A valine flanked by two histidines, with a glutamate beyond each, forms a small hydrophobic foothold in an otherwise polar loop. That loop belongs to our target, a cupin domain-containing protein from a Chloroflexota bacterium, and our binder is a helical miniprotein of 67 residues. Every structure and binding effect you will meet here is computed, and none is measured.

The target sequence is: MNEGPRRSSWNDLKTESLLGGTVKRRYVYGKNAMVAQIWLTKGAEVAEHVHEAEQITQVFTGALRLIFRTTGQTHDVRACEVIVIPPNVPHAAVALEDTYESDTFSPRRDDWINGTDAYLRTPKR

The starting binder is: NPEARREELREVYELALEQAEAEYKILKKARKAVAGNPRPSEDGKERIERVEKQMQRIKKMLRELAQ

The predicted pose of the binder on its target:
């Protein structure tokens, strides 16, 4: 039974390289939540996408521009700032600088776990 | 331009549906593989149901964008 507490170190988690090396991530998840560490190089673009998971993004260094085309809004999230993205809200992102940030998701991102996250694996034409 | 934005959204939801369908196939294949063995976990059932609901939500959005 693997249902008890599970301690791990970020240093022991595999870092995945995505979007031609412009985005790197590692993450840990339980049944209902996921926490990721993410590095983006300046100019990295994450194509507009949508997911059920509510997302809390906090930026530790750099600056991440979140683009919400449904409302026409953009939010530049800088070091020591945080944004909550509600479930099922389409969004895109651009790294304004080399950026280190964390995403928390609830529920967890099964598309990441099972490798079905196509928007991070195929560059937008 | 409203028509261009509708097309952008359609593309977003079409990709989301494609991803959800791929996830669904993975989950259904995993559940079928254990059907004759020990009882499948409730986690597998819950995840299939969640993906089914998400697929229905996405399909609804696509229908609304087609109108």
């Amino acid at each position: 039974m693997n249902e008890g507490p599970r301690r791990s170190s970020w240093n022991d988690l595999k870092t995945e390289s995505l979007l031609g090396g412009t985005v790197k991530r590692r993450y840990v998840y339980g049944k209902n939540a996921m926490v990721a560490q993410i590095w983006l190089t300046k100019g990295a673009e994450v194509a507009e996408h949508v997911h059920e998971a509510e997302q809390i993004t906090q930026v530790f260094t750099g600056a991440l521009r979140l683009i919400f085309r449904t409302t026409g809004q953009t939010h530049d999230v800088r070091a020591c700032e945080v944004i909550v993205i509600p479930p099922n809200v389409p969004h895109a992102a651009v790294a304004l600088e080399d950026t280190y940030e964390s995403d928390t998701f609830s529920p967890r991102r099964d598309d990441w776990i099972n490798g079905t996250d196509a928007y991070l694996r195929t560059p937008k034409r | 331009n409203p028509e261009a934005r509708r097309e952008e959204l359609r593309e977003v939801y079409e990709l989301a549906l494609e991803q959800a369908e791929a996830e669904y196939k993975i989950l259904k294949k995993a559940r079928k593989a254990v059907a004759g063995n020990p009882r499948p976990s409730e986690d597998g059932k819950e995840r299939i149901e969640r993906v089914e609901k998400q697929m229905q939500r996405i399909k609804k959005m696509l229908r609304e964008l087609a109108q």

The valine is the target's Val50. The binder's first helix runs past it toward the target's Asp110, Asn114 and Thr116, while the second helix faces the target's Glu52, Asn88 and Arg108. Each trial alters the working design, meaning the best so far, and is compared with it.

Trial 1 makes Q19S in the first helix and R57H in the second, and predicted binding is reduced. The binder's Gln19 lay along the target's Thr116 to Ala118 and hydrogen-bonded to the backbone of Ala118 and Tyr119, while its Arg57 rested on the target's Asn88. The variant cannot be placed reliably, so we cannot tell which change matters. The starting design stays.

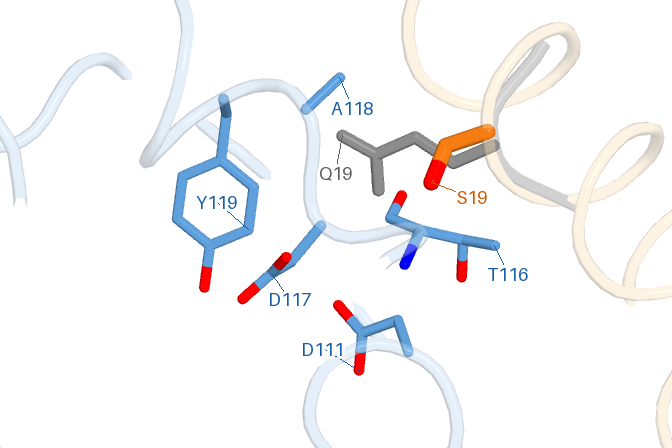
Q19S, laid onto the earlier design's pose near the target's Thr116 to Tyr119, with the old side chain gray, the new one orange and target residues blue. In every panel, a dashed line is a polar contact in that particular model; the text goes by what most predictions agree on, which may be fewer bonds.

Trial 2 brings E8D and E23P to the first helix, and the predicted effect is strongly negative. The binder's Glu8 only grazed the target's Arg69, but its Glu23 hydrogen-bonded to the target's Asn114 and Thr116. Proline cannot offer those side-chain bonds and tends to kink a helix. That makes it the likelier culprit, though no dependable pose emerges to confirm it.

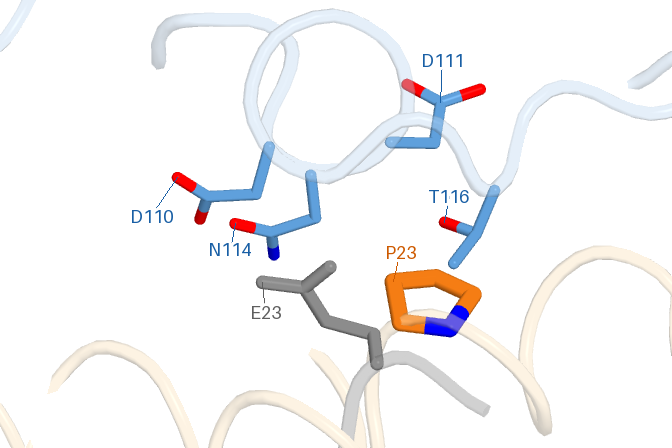
E23P near the target's Asp110, Asn114 and Thr116.

With R5Y, V12T and Q54L, trial 3 is predicted to bind far worse. The binder's Arg5 formed a salt bridge with the target's Glu48 and a hydrogen bond with Thr70. Its Val12 lay against the target's Glu48 to Val50, and its Gln54 hydrogen-bonded to the target's Asn88. Charge, hydrophobic packing and hydrogen bonding are all disturbed together, and the new pose is too uncertain to separate them.

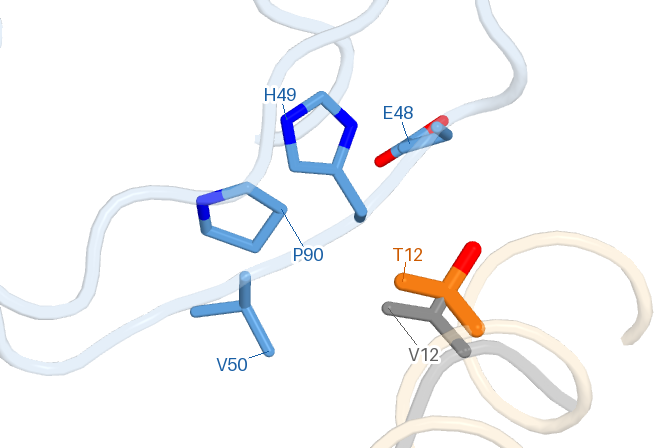
V12T near the target's Glu48, His49, Val50 and Pro90.

Trial 4 pairs E11A with Y13E and is computed to be very unfavorable. The binder's Glu11 had no lasting contact, whereas its Tyr13 covered the target's Val50. No reliable complex results, but I suspect that a carboxylate is a poor substitute for an aromatic ring against a hydrophobic side chain.

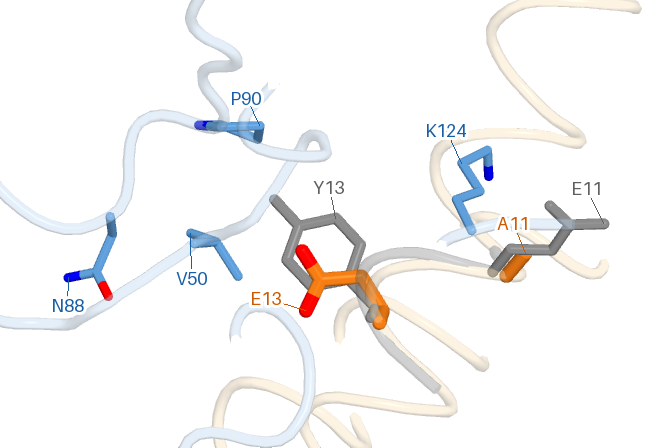
Y13E and E11A, laid onto the earlier design's pose, with the target's Val50, Asn88 and Pro90.

In trial 5, L27Y and Q54W improve predicted binding. The binder's Leu27 made no steady contact, but tyrosine reaches the target's Asp110 and Asn114, packing against them and hydrogen-bonding to both. On the second helix, Trp54 gives up glutamine's bond to the target's Asn88 and spreads its ring over Val50, His51 and Glu52. Meanwhile the binder's Glu23 loses its bonds to the target's Asn114 and Thr116. Either ring could supply the gain, and both enter the working design.

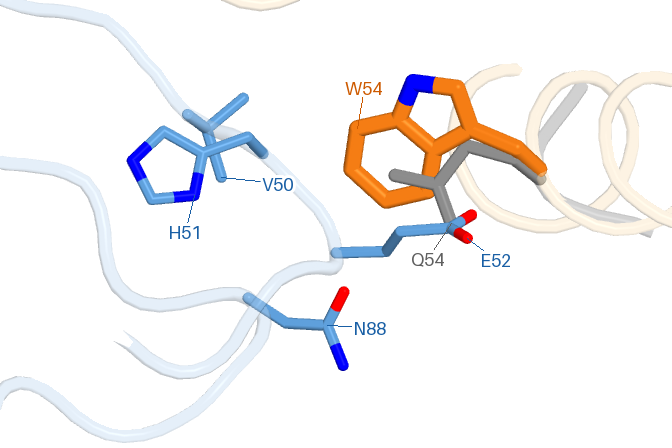
Q54W near the target's Val50, His51, Glu52 and Asn88.

Trial 6 makes E23N alone, and the predicted effect is positive. The binder's Glu23 held a negative charge beside the target's Asp110. Neutral asparagine removes that pairing and restores hydrogen bonds to the target's Asn114 and Thr116, which plausibly explains the gain. Elsewhere, the binder's Asp43 gains a salt bridge to the target's Lys31, while its Arg47 loses one to the target's Asp110. We keep Asn23.

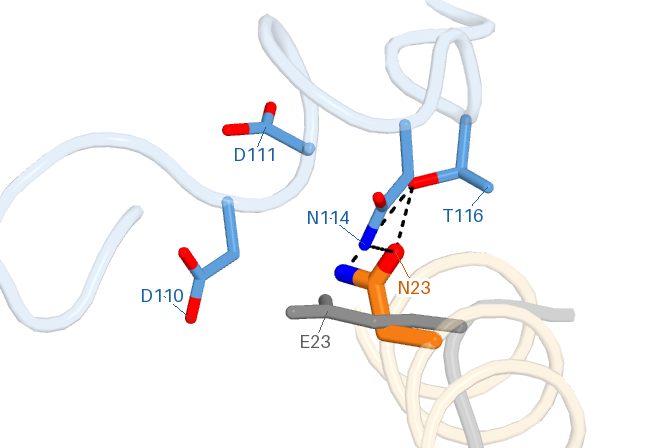
E23N near the target's Asp110, Asn114 and Thr116.

L9M, in trial 7, is predicted to weaken binding. Leucine and methionine at this first-helix position both rest on the target's Pro90, but the binder's Arg5 now loses its hydrogen bond to the target's Thr70. Perhaps the longer, more flexible side chain unsettles this end of the helix. Leucine stays.

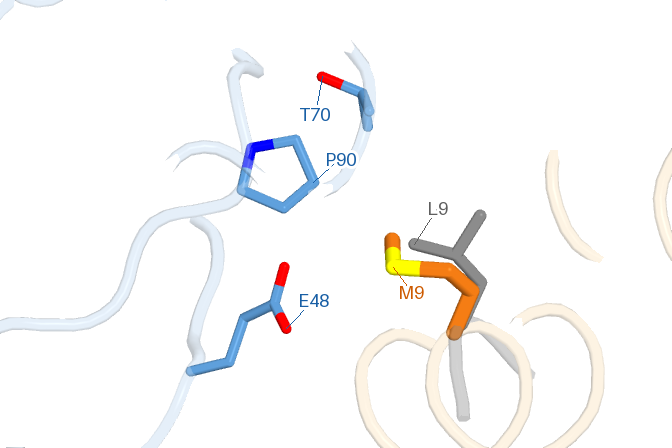
L9M near the target's Glu48, Thr70 and Pro90.

Trial 8 places D43W on the second helix, and predicted binding is reduced. The binder trades its salt bridge with the target's Lys31 for a ring lying against the target's Arg108. Tryptophan often sits well on arginine, but here that seems not to repay the lost charge pair, so aspartate remains.

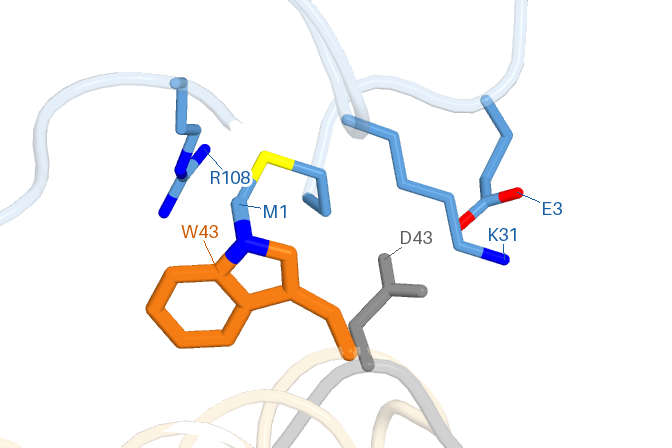
D43W near the target's Lys31 and Arg108.

Trial 9 combines N23I with R47A and is predicted to bind much worse, with no trustworthy placement. Isoleucine cannot reproduce the hydrogen bonds from the binder's Asn23 to the target's Asn114 and Thr116. Alanine removes the binder's Arg47 charge from beside the target's Arg108, which looks harmless in principle. I lean toward the lost bonds as the cause, but neither change is isolated.

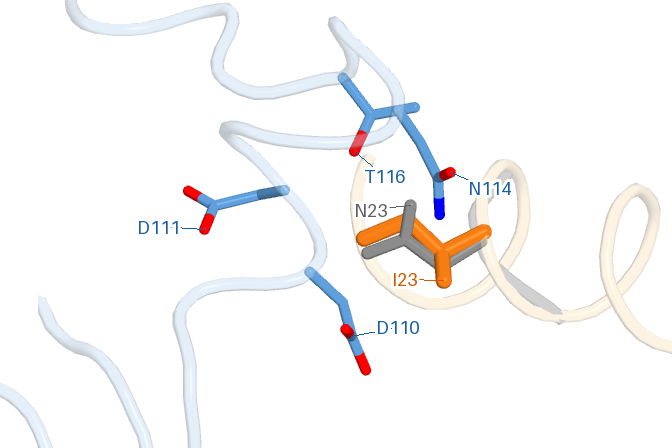
N23I, laid onto the earlier design's pose, near the target's Asp110, Asn114 and Thr116.

R10I, in trial 10, leaves predicted binding essentially unchanged. Neither side chain at this first-helix position keeps in touch with the target, which probably explains the indifference. The working design retains arginine.

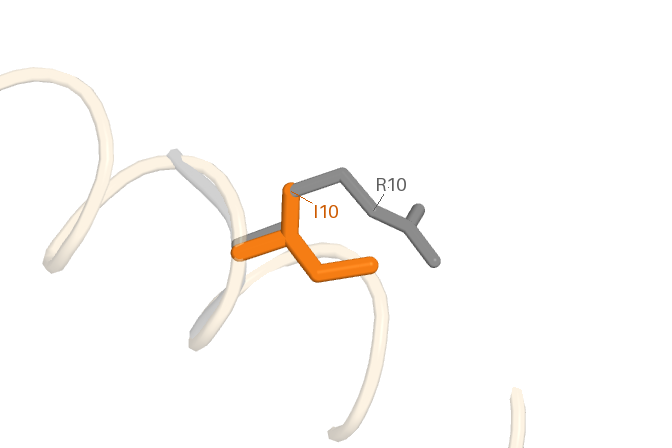
R10I, with no target residue close enough to be drawn.

Trial 11 makes V12L and R57K, and the predicted effect is about neutral. The binder's Leu12 keeps valine's contacts with the target's Glu48 to Val50 and reaches Pro90, while the binder's Leu9 and Tyr13 lose touch with that proline. Lys57 lets go of the target's Asn88, and Tyr13 hydrogen-bonds to it. The contacts appear to be redistributed without net gain, and neither change is kept.

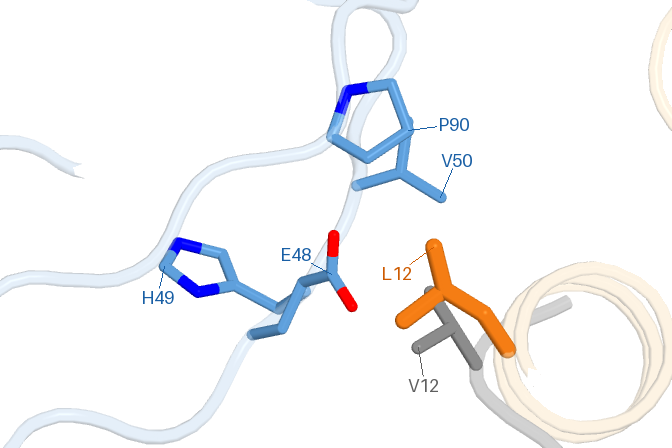
V12L near the target's Glu48, His49, Val50 and Pro90.

In trial 12, L9V, N23Q and Y27K are computed to be strongly unfavorable. Valine shortens the binder's side chain at the target's Pro90, glutamine lengthens the amide that bonded to the target's Asn114 and Thr116, and lysine removes the ring from the target's Asp110 and Asn114. Any of these might spoil the fit, and the model finds no convincing pose.

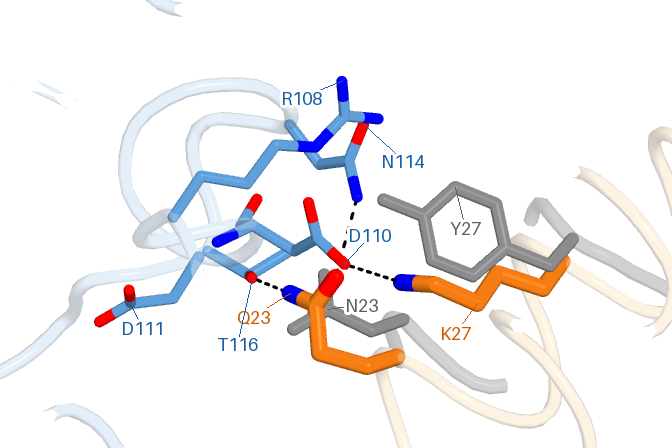
N23Q and Y27K near the target's Arg108, Asp110, Asn114 and Thr116.

Trial 13 makes Y13S, D43W and W54V, and predicted binding is greatly reduced. The binder's Tyr13 and Trp54 both lay on the target's Val50, and their replacements are much smaller. The salt bridge to the target's Lys31 is sacrificed too. The pose is unresolved, but D43W alone cost less, suggesting that stripping the rings adds to the damage.

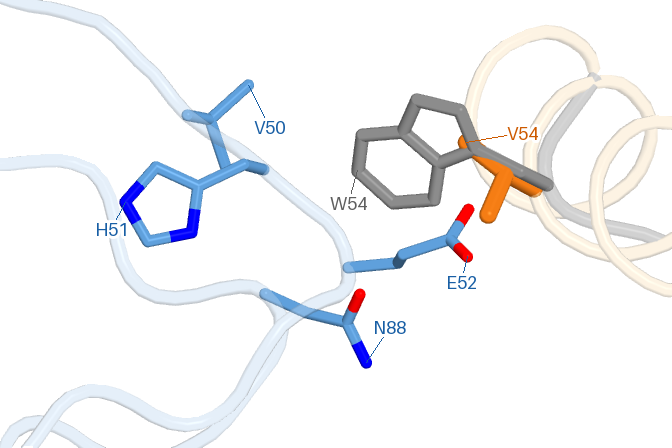
W54V, laid onto the earlier design's pose, near the target's Val50, His51, Glu52 and Asn88.

With L15A, Q19E and K53R in trial 14, predicted binding is about unchanged. The binder's Ala15 no longer reaches the target's Tyr119. Its Glu19 still touches the target's Thr116 and Asp117, but loses glutamine's backbone bonds and brings a negative charge near the target's Asp111. Binder position 53 makes no steady contact either way. These apparent losses do not explain a level result, though this edge may simply be forgiving. Nothing carries forward.

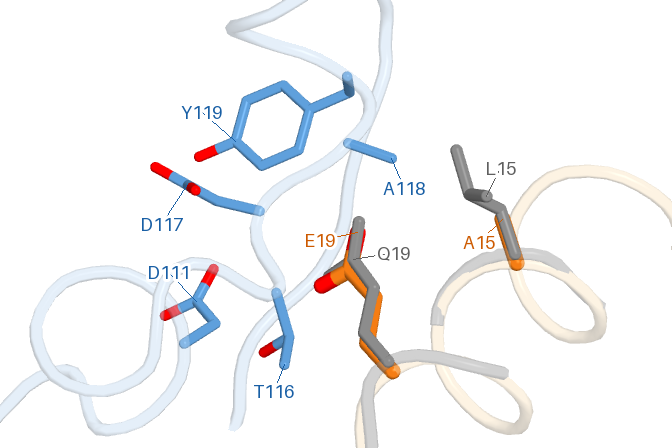
Q19E and L15A near the target's Asp111, Thr116 and Tyr119.

Trial 15 pairs Y27K with W54N and is predicted to weaken binding sharply. The binder's Lys27 forms a salt bridge with the target's Asp110, but also sits near the positive Arg108 and loses tyrosine's hold on Asn114. The binder's Asn54 merely brushes the target's Glu52, where tryptophan covered Val50 to Glu52. A new salt bridge apparently cannot make up for losing both rings.

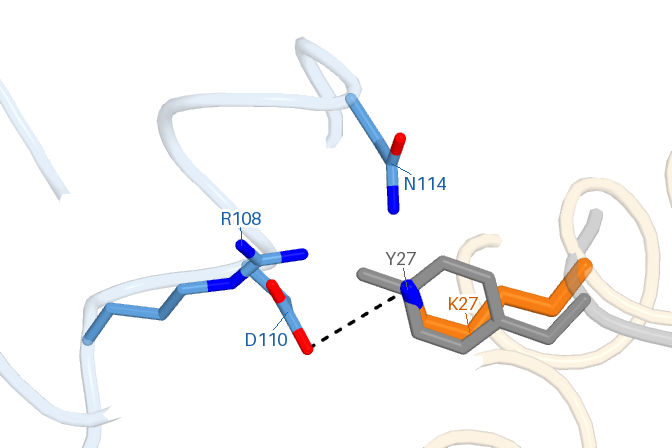
Y27K near the target's Arg108, Asp110 and Asn114.

Trial 16 makes Q19S, E21Q and E64A, and this variant is predicted to bind better. The binder's Ser19 exchanges glutamine's bonds to the backbone of the target's Ala118 and Tyr119 for bonds to Thr116, through both side chain and backbone. The other changes make no steady contact, but remove negative charge from a binder facing several acidic residues. Q19S was also part of the predicted loss in trial 1, with a different partner and background, so we cannot credit serine alone. All three join the working design.

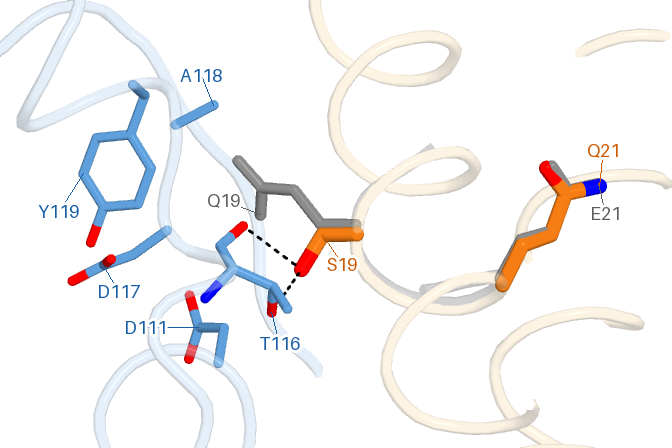
Q19S and E21Q, with the target's Thr116 to Tyr119.

For V12S, R47M and R57N in trial 17, the predicted effect is heavily negative. The binder's Ser12 touches the target's Glu48 but no longer His49 or Val50. Its Met47 and Asn57 only skim the target's Arg108 and Asn88, respectively. The binder's Arg5 also loses its salt bridge to the target's Glu48 and its bond to Thr70. One reading is that a small polar residue at position 12 loosens this end of the interface, though the other changes may contribute.

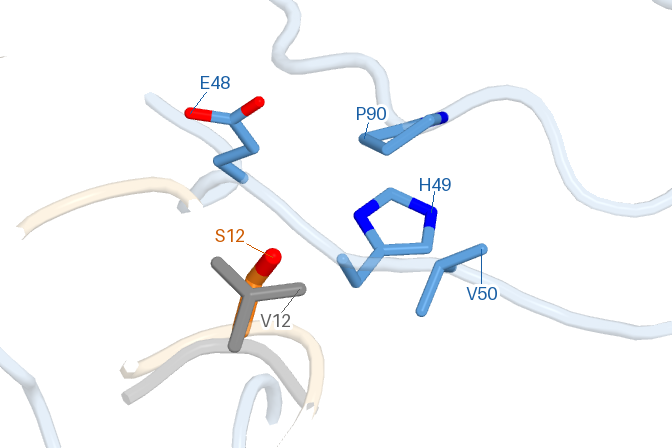
V12S near the target's Glu48, His49, Val50 and Pro90.

Trial 18 makes E11M, A16V and Y27N, and predicted binding is severely reduced. The binder's Glu11 had no stable partner, and its Ala16 just reached the target's Val50, where a branched side chain might crowd. Asparagine is probably too short to replace the binder's Tyr27 against the target's Asp110 and Asn114. Without a credible pose, these remain guesses.

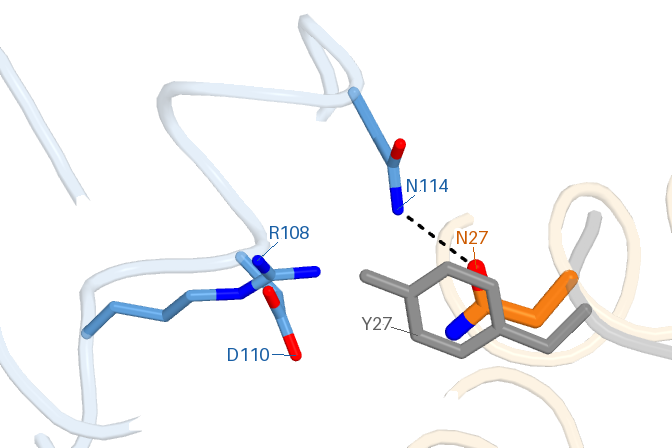
Y27N near the target's Arg108, Asp110 and Asn114.

In trial 19, P40A and R57K, both in the second helix, are computed to be favorable. Neither new residue holds a steady contact. As the binder's Arg57 leaves the target's Asn88, its Tyr13 hydrogen-bonds there and regains the target's Pro90, and its Trp54 also settles against Asn88. Lysine may make room for the rings, but the same tyrosine bond appeared in trial 11 without a predicted gain, so P40A or the background may matter. Both changes are kept.

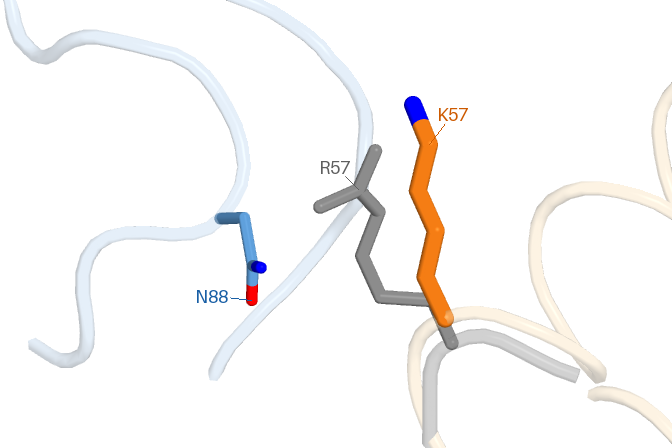
R57K near the target's Asn88.

This gives the best design of the run, predicted to bind far better than the start and with a confidently modelled interface. It carries Q19S, E21Q, E23N, L27Y, P40A, Q54W, R57K and E64A.

Its sequence is: NPEARREELREVYELALESAQANYKIYKKARKAVAGNPRASEDGKERIERVEKWMQKIKKMLRALAQ

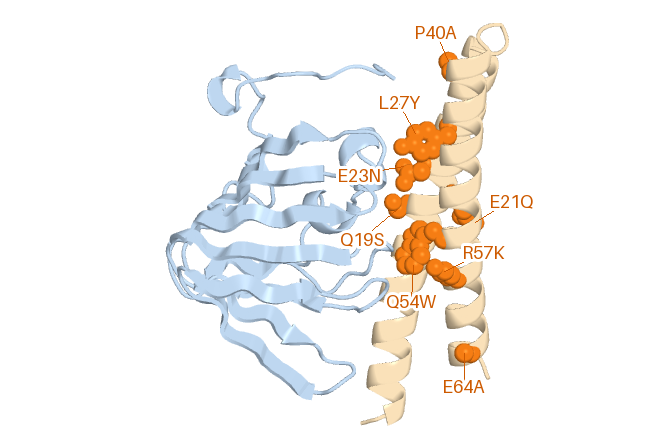
The whole final complex, with the target pale blue, the binder pale orange and side chains that differ from the start as orange spheres.

So what does this target want? The predictions favor hydrophobic cover around its Val50 and Pro90, supplied by the binder's Leu9, valine or leucine at 12, and the rings of Tyr13 and Trp54. At the target's Asp110, Asn114 and Thr116, they favor neutral hydrogen-bonding side chains: asparagine at binder position 23, tyrosine at 27 and, less certainly, serine at 19. Complementary charges sit at the edges, with the binder's Arg5 meeting the target's Glu48 and acidic residues at binder positions 43 or 46 meeting the target's Lys31.

The predictions argue against methionine at binder position 9, tryptophan at 43, and a negative charge at 23 beside the target's Asp110. From grouped changes, and so more tentatively, they also discourage proline or isoleucine at 23, polar residues at 12, and giving up the aromatic rings at 13, 27 and 54.